# Shaping a nanobody against acyl carrier protein

The target is a bacterial acyl carrier protein, a small protein that ferries acyl chains between enzymes.

Target sequence: MKEIILSILLSIRPEAEFKQSVNFLEDGYLDSFDIIILVSELEKEFNILIPGEQVSPENFMNISTIVSLLDSLINK

Starting nanobody (VHH): DVQLVESGGGSVQAGGSLRLSCAASGRTSGIAVYAWFRQAPGKEREFVVAISLKRGKTSYADSVKGRFTISVDNAKDTVYLQMNSLKPEDTAVYYCAAIEEIGGVGFYKQYWGLGTQVTVSS

Structure prediction before any mutation:
């Protein structure tokens, strides 16, 4: 799962060091435009719907938080 | 609040063209992104295109690249989607979306239109 998420992130921002970041938004790696694209790609890749209220800084700040969000949506 | 109203949908033959419009009203000054999504019968909603007003950058889904073009008339708060070389698989309800940035940190309220039907016959 983490490698797939990293691949998607690099397709959006190939210059960013996502693996080493604990907060993408604080590091300036993603903005609201990038988040829309990221959400769309994650929904397609994992065949899920990410509710709008869960598109939050807490859930999207690093790879580990994205994994936790996706695990919660896939297992429901 | 921001309200979005789509128009321009209809029926066309394969290879034809349509131009969708999305008029934004209300508190539009905080909108950072406009986007189009679509949903075909029996399928999940699909990303089509987004445009960043701040960066001037666009991103298209691979399925529509080279055929669809997004544009914005900032004076009218109106977003357009020019759809050329239409295929039966483009048949869907097309939704306009807007993203308001809250607090300037990139998170953000989404607004959605009610959608406009596009039907492409073979």
């Amino acid at each position: 799962m983490k490698e797939i998420i990293l691949s998607i992130l690099l397709s959006i921002r190939p210059e960013a060091e996502f693996k080493q970041s604990v907060n993408f938004l604080e590091d300036g790696y993603l903005d609201s435009f990038d988040i829309i694209i990221l959400v769309s790609e994650l929904e397609k890749e994992f065949n899920i719907l990410i509710p709008g209220e869960q598109v939050s800084p807490e859930n999207f700040m690093n790879i580990s938080t994205i994994v936790s969000l996706l695990d919660s949506l896939i297992n429901k | 609040d921001v309200q979005l109203v789509e128009s321009g949908g209809g029926s066309v033959q394969a290879g034809g063209s349509l131009r969708l419009s999305c008029a934004a009203s209300g508190r539009t000054s905080g909108i950072a992104v406009y986007a189009w999504f679509r949903q075909a019968p029996g399928k999940e909603r699909e990303f089509v295109v987004a445009i960043s007003l701040k960066r001037g950058k666009t991103s298209y889904a691979d399925s529509v690249k080279g055929r669809f073009t997004i544009s914005v008339d900032n004076a009218k708060d109106t977003v357009y989607l020019q759809m050329n070389s239409l295929k039966p698989e483009d048949t869907a309800v097309y939704y306009c979306a807007a993203i308001e940035e809250i607090g300037g940190v990139g998170f953000y309220k989404q607004y959605w239109g009610l959608g406009t039907q596009v039907t492409v016959s073979s």

The site is mostly helical. It combines hydrophobic target residues, including L25, F33, I35, I36 and V55, with polar ones such as S32, E43 and E53.

Every change in binding described here is a computed judgment, drawn from a structure prediction model's assessment of the interface; neither structures nor outcomes are measured. Numbering runs sequentially along each chain, and residues belong to the binder unless marked as the target's.

## 1. What do G106K and F107Y do?

In CDR3, G106 grazes target S32, while F107 rests on target L25, V55, S56 and P57. Predicted affinity is about unchanged, so the starting design stays. K106 only brushes target P57, and Y107 has no stable partner. V105 picks up target L25, which may compensate.

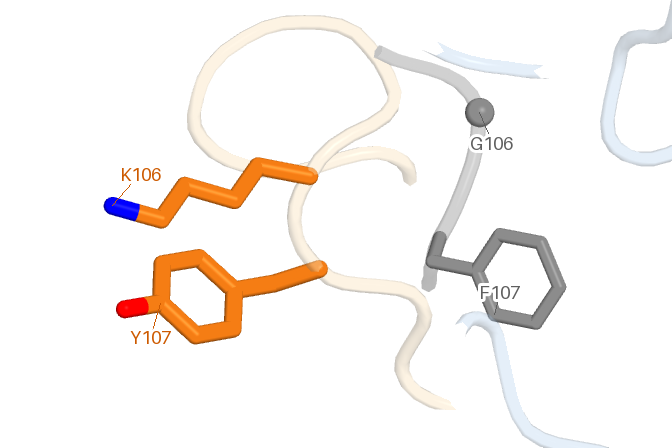
G106K and F107Y, with no target residue near enough to draw; close-ups show old side chains gray, new ones orange and target residues blue. The close-ups each come from a single predicted structure, whose polar contacts are dashed; the text counts only contacts that most of the models share.

## 2. How do K57I and Y108F fare?

K57 in CDR2 lies against target F33, and Y108 in CDR3 against target S32, I35 and V55. The modelled interface holds level, and neither edit is kept. I57 retains target F33, while F108 spreads over target L25, I35 and V55 to P57. S59 loses target I37, possibly offsetting the wider coverage.

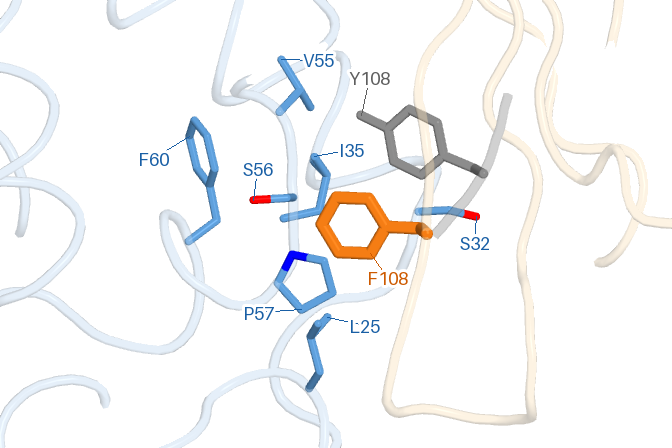
Y108F beside target L25, I35, V55 and P57.

## 3. What follows from V33L, Y108F and Q110L?

V33 in CDR1 touches target S32, F33 and I36. Y108 meets target S32, I35 and V55, while Q110 in CDR3 has no lasting contact. Predicted affinity rises, and all three edits carry forward.

In a shifted pose, L33 keeps the same partners, F108 meets target L25 and I35, and L110 covers target V39, G52 and V55. Framework F37 gains target I36 and S40. Burying more hydrophobic surface probably helps, though no single edit can take the credit.

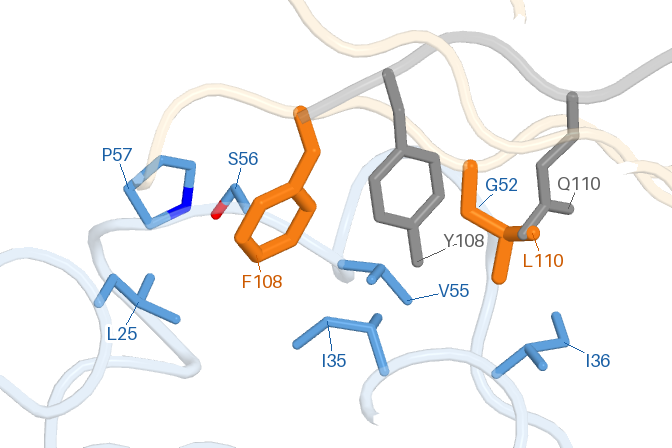
Y108F and Q110L among target L25, I35, G52 and V55.

## 4. What happens with L33Y and E101L?

L33 sits against target S32, F33 and I36, and E101 in CDR3 skims target S32. The result is a large predicted loss, with no reliable pose from which to read contacts. Tyrosine may be too bulky against this helix, although E101L could also contribute.

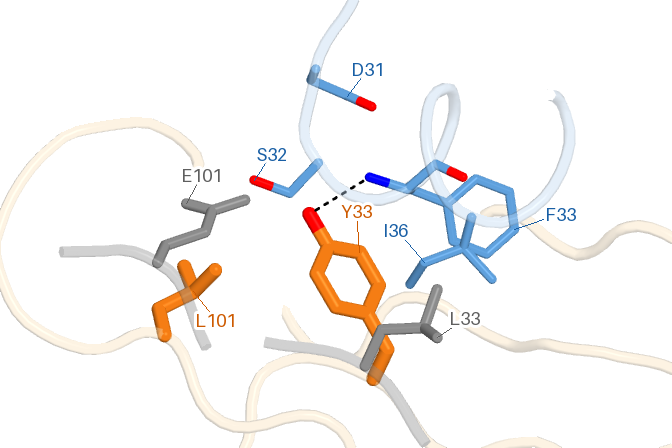
L33Y and E101L near target S32, F33 and I36.

## 5. What about L33E with A50F?

L33 contacts target S32, F33 and I36, and A50 in CDR2 shares target F33. The modelled interface deteriorates sharply, and the binder cannot be placed with confidence. Burying a charge against hydrophobic side chains is usually costly, and a ring replacing alanine may crowd the same patch.

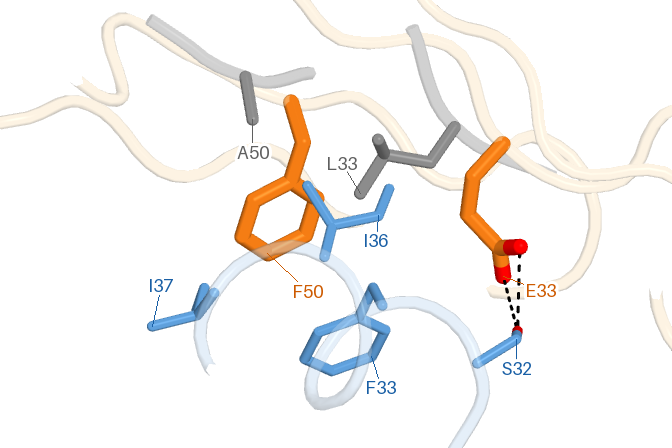
L33E and A50F near target F33, I36 and I37.

## 6. How do G106I and L110R affect the interface?

G106 lightly touches target L25 and P57, while L110 covers target V39, G52 and V55. Predicted affinity falls steeply.

I106 reaches target E26, and R110 hydrogen-bonds to the backbone of target G52 and V55. However, the pose shifts, and both L33 and F37 leave target I36. The new polar bonds seem a poor exchange for that hydrophobic packing.

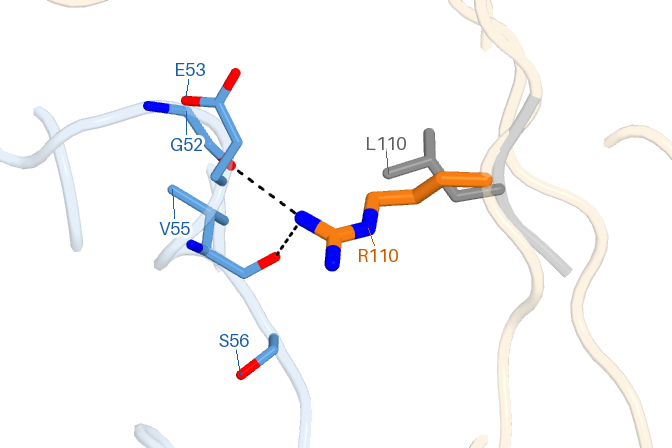
L110R beside target G52, E53, V55 and S56.

## 7. What comes of A32Y and S52K?

A32 in CDR1 just reaches target S32, and S52 in CDR2 grazes target F33. This variant brings a predicted loss. Y32 finds no steady partner, while K52 lies on target F33. Nearby R55 loses that ring and its salt bridge to target D31, perhaps because the lysine displaces or repels it.

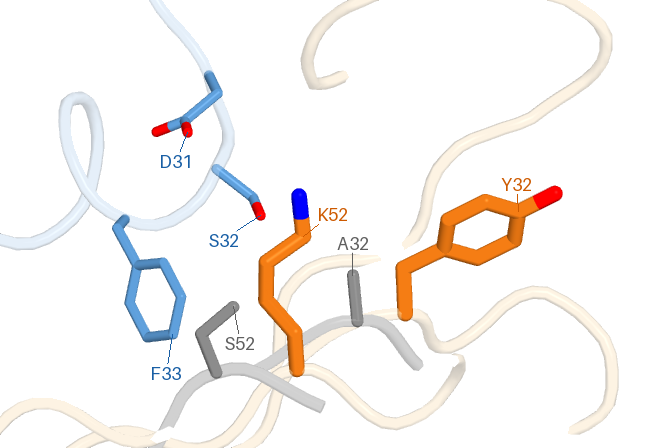
A32Y and S52K with target D31, S32 and F33.

## 8. What do L33Y, R55Y and F108Y do together?

L33 meets target S32, F33 and I36, and F108 meets target L25 and I35. R55 in CDR2 forms salt bridges with target D31 and D34, touches target F33 and sits near the like charge of target R13.

The predicted loss is large, and no dependable pose emerges. The starting design accommodates Y108, so bulk at position 33 or the removal of the salt bridges seems a likelier cause.

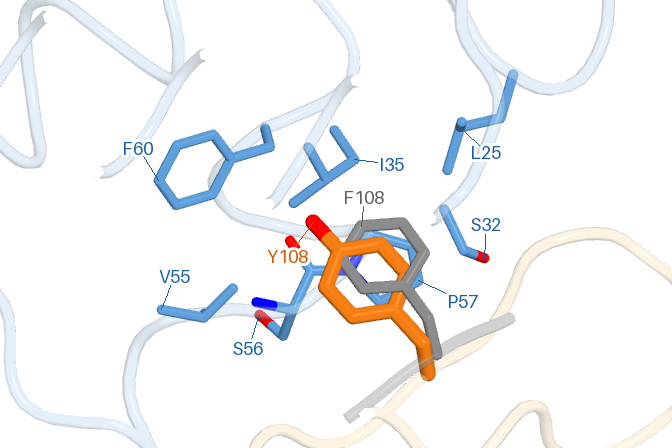
F108Y near target L25, I35, V55 and P57.

## 9. How do A97P and L110G fare?

A97 in CDR3 brushes target I36, and L110 rests on target V39, G52 and V55. The modelled interface deteriorates badly.

Neither new residue holds a contact. In the framework, R45 loses its salt bridge to target E43, and W112 its hydrogen bond to the backbone of target I50. Glycine probably leaves a gap, while proline may distort the base of the loop.

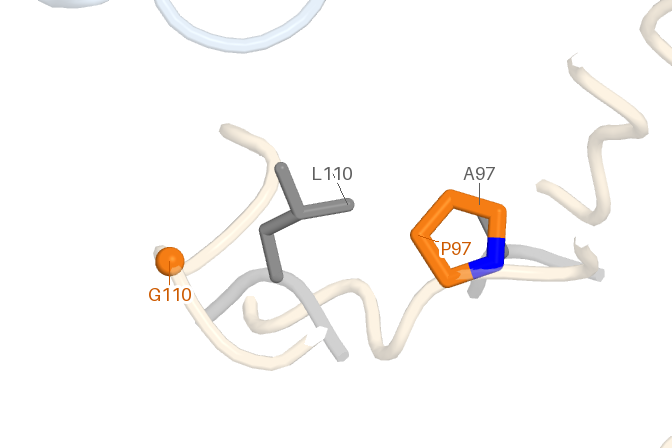
A97P and L110G, with no target residue close enough to show.

## 10. What happens with K57R and I99A?

K57 now only skims target F33, whereas I99 in CDR3 presses on target S32, I35 and I36. Predicted affinity falls. R57 settles on target F33, but A99 hardly reaches target S32. The pose moves, taking F37 off target I36 and S40. Alanine is plausibly too short to support this central packing.

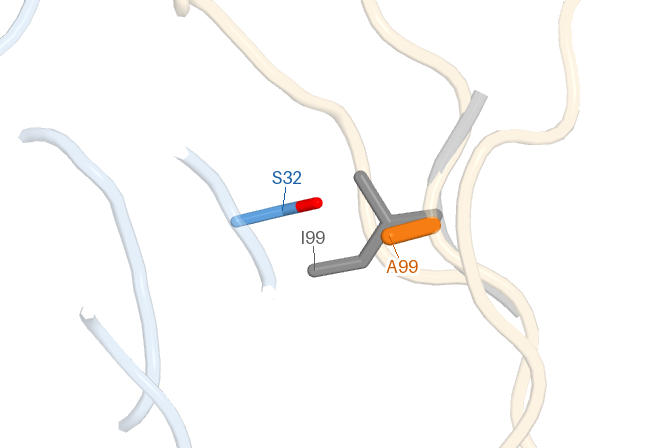
I99A beside target S32.

## 11. What follows from I99R and F108H?

I99 touches target S32, I35 and I36, while F108 lies on target L25 and I35. A large predicted loss follows, and the pose is too uncertain to interpret. Both edits bring polar groups to a hydrophobic surface, where arginine's charge may be especially hard to bury.

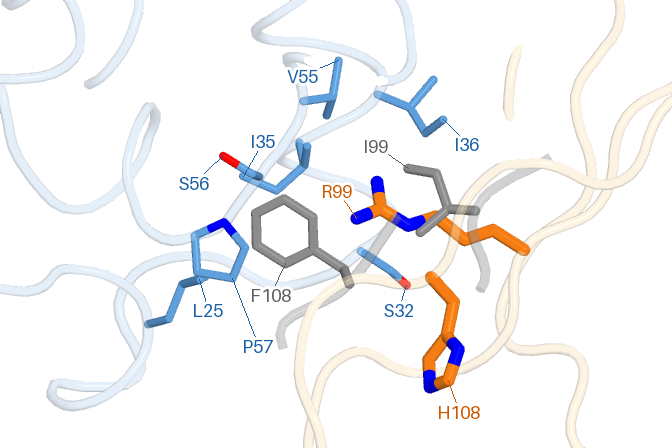
I99R and F108H near target L25, I35, I36 and V55.

## 12. What do G103P and K109R do?

In CDR3, G103 has no regular partner and K109 grazes target V55. The modelled interface improves, making this the best design so far.

R109 lies against target E53, A35 gains target I36, and S52 gains target F33, although R55 loses target F33 and D34. Arginine may suit its acidic neighbour, and P103, which makes no stable contact, may stiffen the loop. Their effects cannot be separated.

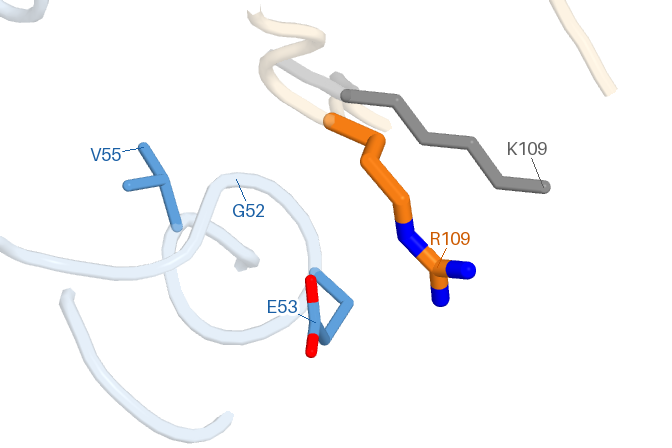
K109R with target G52, E53 and V55.

## 13. What about L33F, T58G and R109K?

L33 contacts target S32, F33 and I36, T58 in CDR2 brushes target F33, and R109 meets target E53. Predicted affinity falls sharply, leaving no trustworthy pose. A ring at position 33 again accompanies a loss, which suggests crowding, though a looser CDR2 or the missing arginine could matter too.

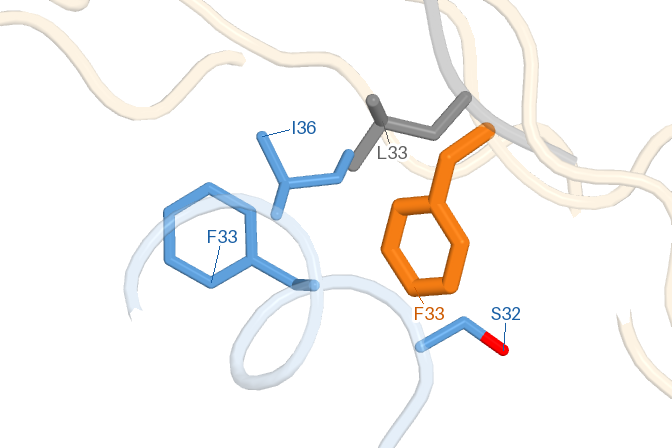
L33F beside target S32, F33 and I36.

## 14. How do S59I and F108L affect the interface?

S59 in CDR2 touches target F33, and F108 now spans target L25, I35 and V55 to P57. Predicted affinity stays about level, so neither edit is retained.

I59 keeps target F33, while L108 only skims target V55 to P57. R109 gains a salt bridge to target E53. Either the ring at position 108 is dispensable or other changes make up for it.

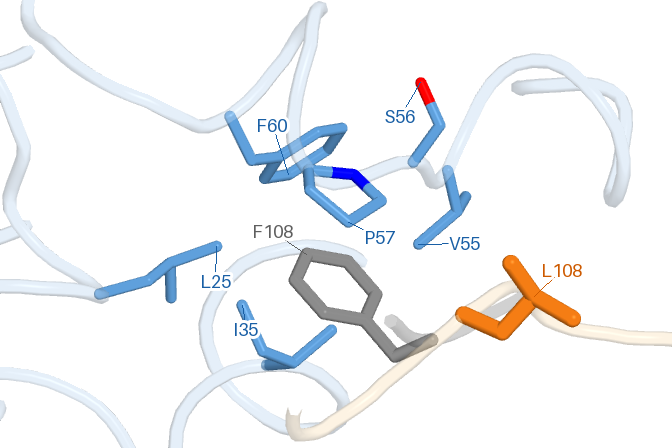
F108L near target L25, I35, V55 and P57.

## 15. What comes of S59M and L110I?

S59 rests on target F33, and L110 on target V39, G52 and V55. The modelled interface deteriorates severely.

M59 adds target I37, but I110 retains only target V55. I99 loses target I35, and W112 its hydrogen bond to target I50. Isoleucine branches closer to the backbone than leucine and may fit poorly here, though methionine could share the blame.

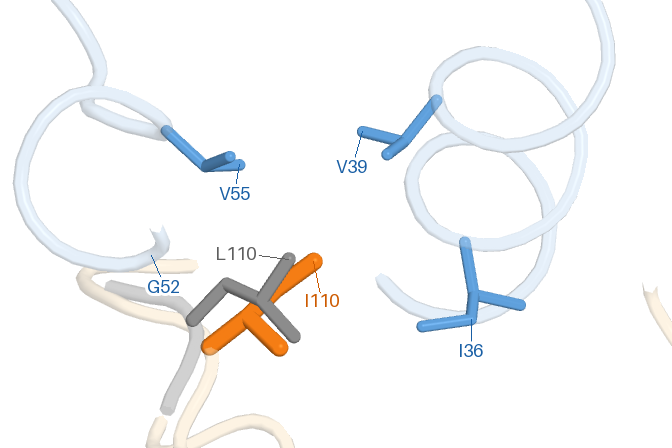
L110I among target I36, V39, G52 and V55.

## 16. How do I51L and L110R fare?

I51 in CDR2 just reaches target F33, while L110 covers target V39, G52 and V55. The outcome is a predicted loss.

L51 holds no contact, and R110 hydrogen-bonds to the backbone of target G52, E53 and V55. As in variant 6, the pose shifts, here pulling L33, A35 and F37 off target I36. The repetition suggests that arginine draws the binder away from its hydrophobic seat.

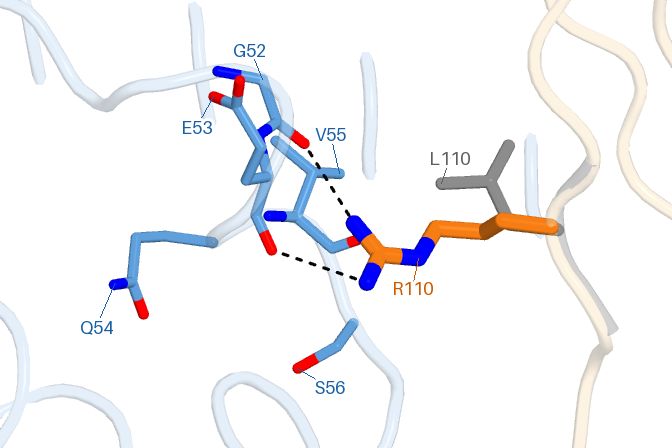
L110R alongside target G52 to S56.

## 17. What happens with S52T and G104E?

S52 lies against target F33, and G104 in CDR3 has no lasting partner. There is a predicted gain, and both edits join the best design so far. Neither new residue touches the target steadily, and K57 loses target F33, so the contacts do not explain the result.

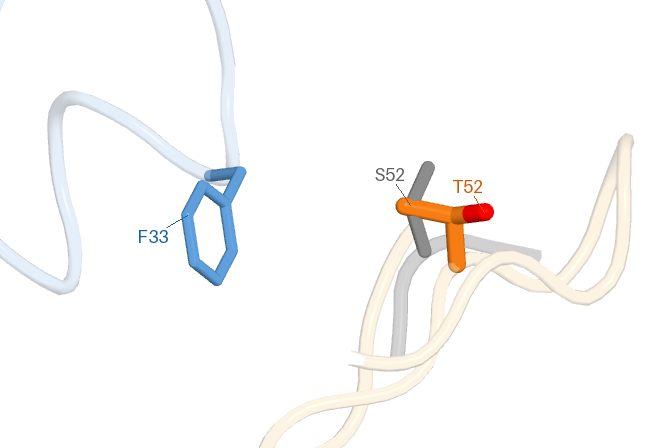
S52T near target F33.

## 18. What do S59N and F107V do?

S59 meets target F33, while F107 by now only brushes target P57. Predicted affinity falls. N59 and V107 keep those same contacts, but R109 leaves target E53. An indirect change in CDR3 is possible, though the contacts at the edited positions offer no explanation.

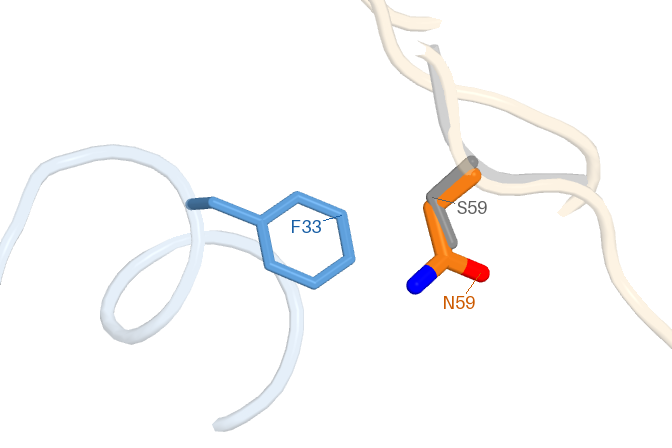
S59N beside target F33.

## 19. What follows from S59T and F108N?

S59 touches target F33, and F108 covers target L25, I35 and V55 to P57. The modelled interface improves, and both edits are kept.

T59 stays on target F33, N108 merely grazes target V55 to P57, and L110 loses target V39. Meanwhile F107 takes over target L25, I35 and V55. The smaller residue may make room for its neighbour's ring, although S59T could also contribute.

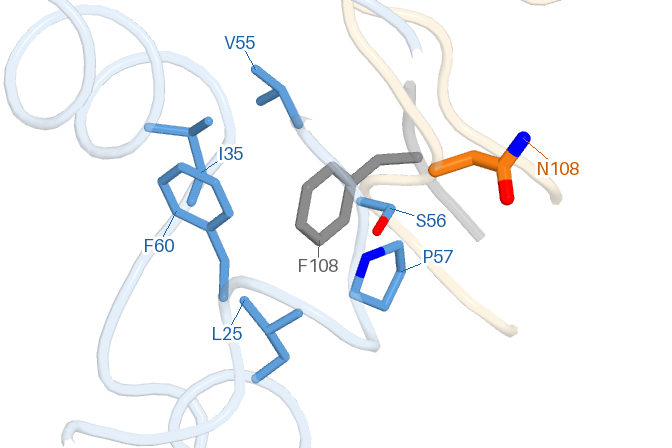
F108N near target L25, I35, V55 and P57.

## The resulting design

Variant 19 is the best overall, with a large predicted gain over the start and a confidently modelled interface. Its net edits are V33L, S52T, S59T, G103P, G104E, Y108N, K109R and Q110L.

Final sequence: DVQLVESGGGSVQAGGSLRLSCAASGRTSGIALYAWFRQAPGKEREFVVAITLKRGKTTYADSVKGRFTISVDNAKDTVYLQMNSLKPEDTAVYYCAAIEEIPEVGFNRLYWGLGTQVTVSS

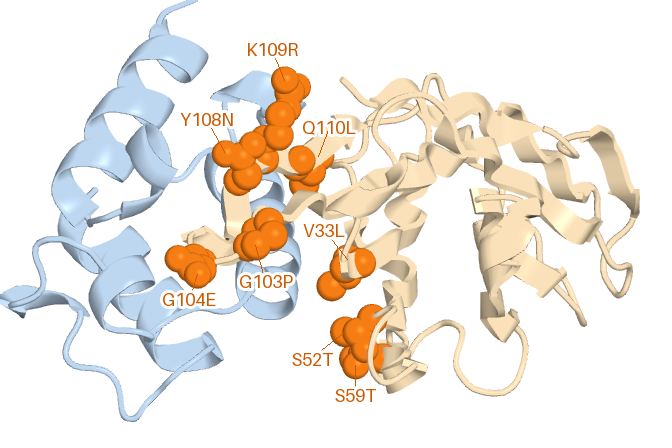
The final complex, with the target pale blue, the binder pale orange and side chains that differ from the start as orange spheres.

## What this target wants from a binder

The predictions favor close hydrophobic packing around target F33 and I36. It comes from mid-sized aliphatic L33 and I99, small A35, A50 and T59, and the framework rings F37 and F47. They also favor an aromatic ring over target L25, I35 and V55, supplied from either position 107 or 108, and leucine at 110 against target G52 and V55.

Polar contacts border this modelled core. R45 and R109 pair with target E43 and E53 respectively, while E101 hydrogen-bonds to target S32 and W112 to the backbone of target I50.

Because the edits come in groups, preferences at single positions remain inferences. Within that limit, the predictions argue against rings or a negative charge at 33, alanine or arginine at 99, and glycine, isoleucine or arginine at 110. They also disfavor extra hydrogen bonds gained at the expense of packing on target I36.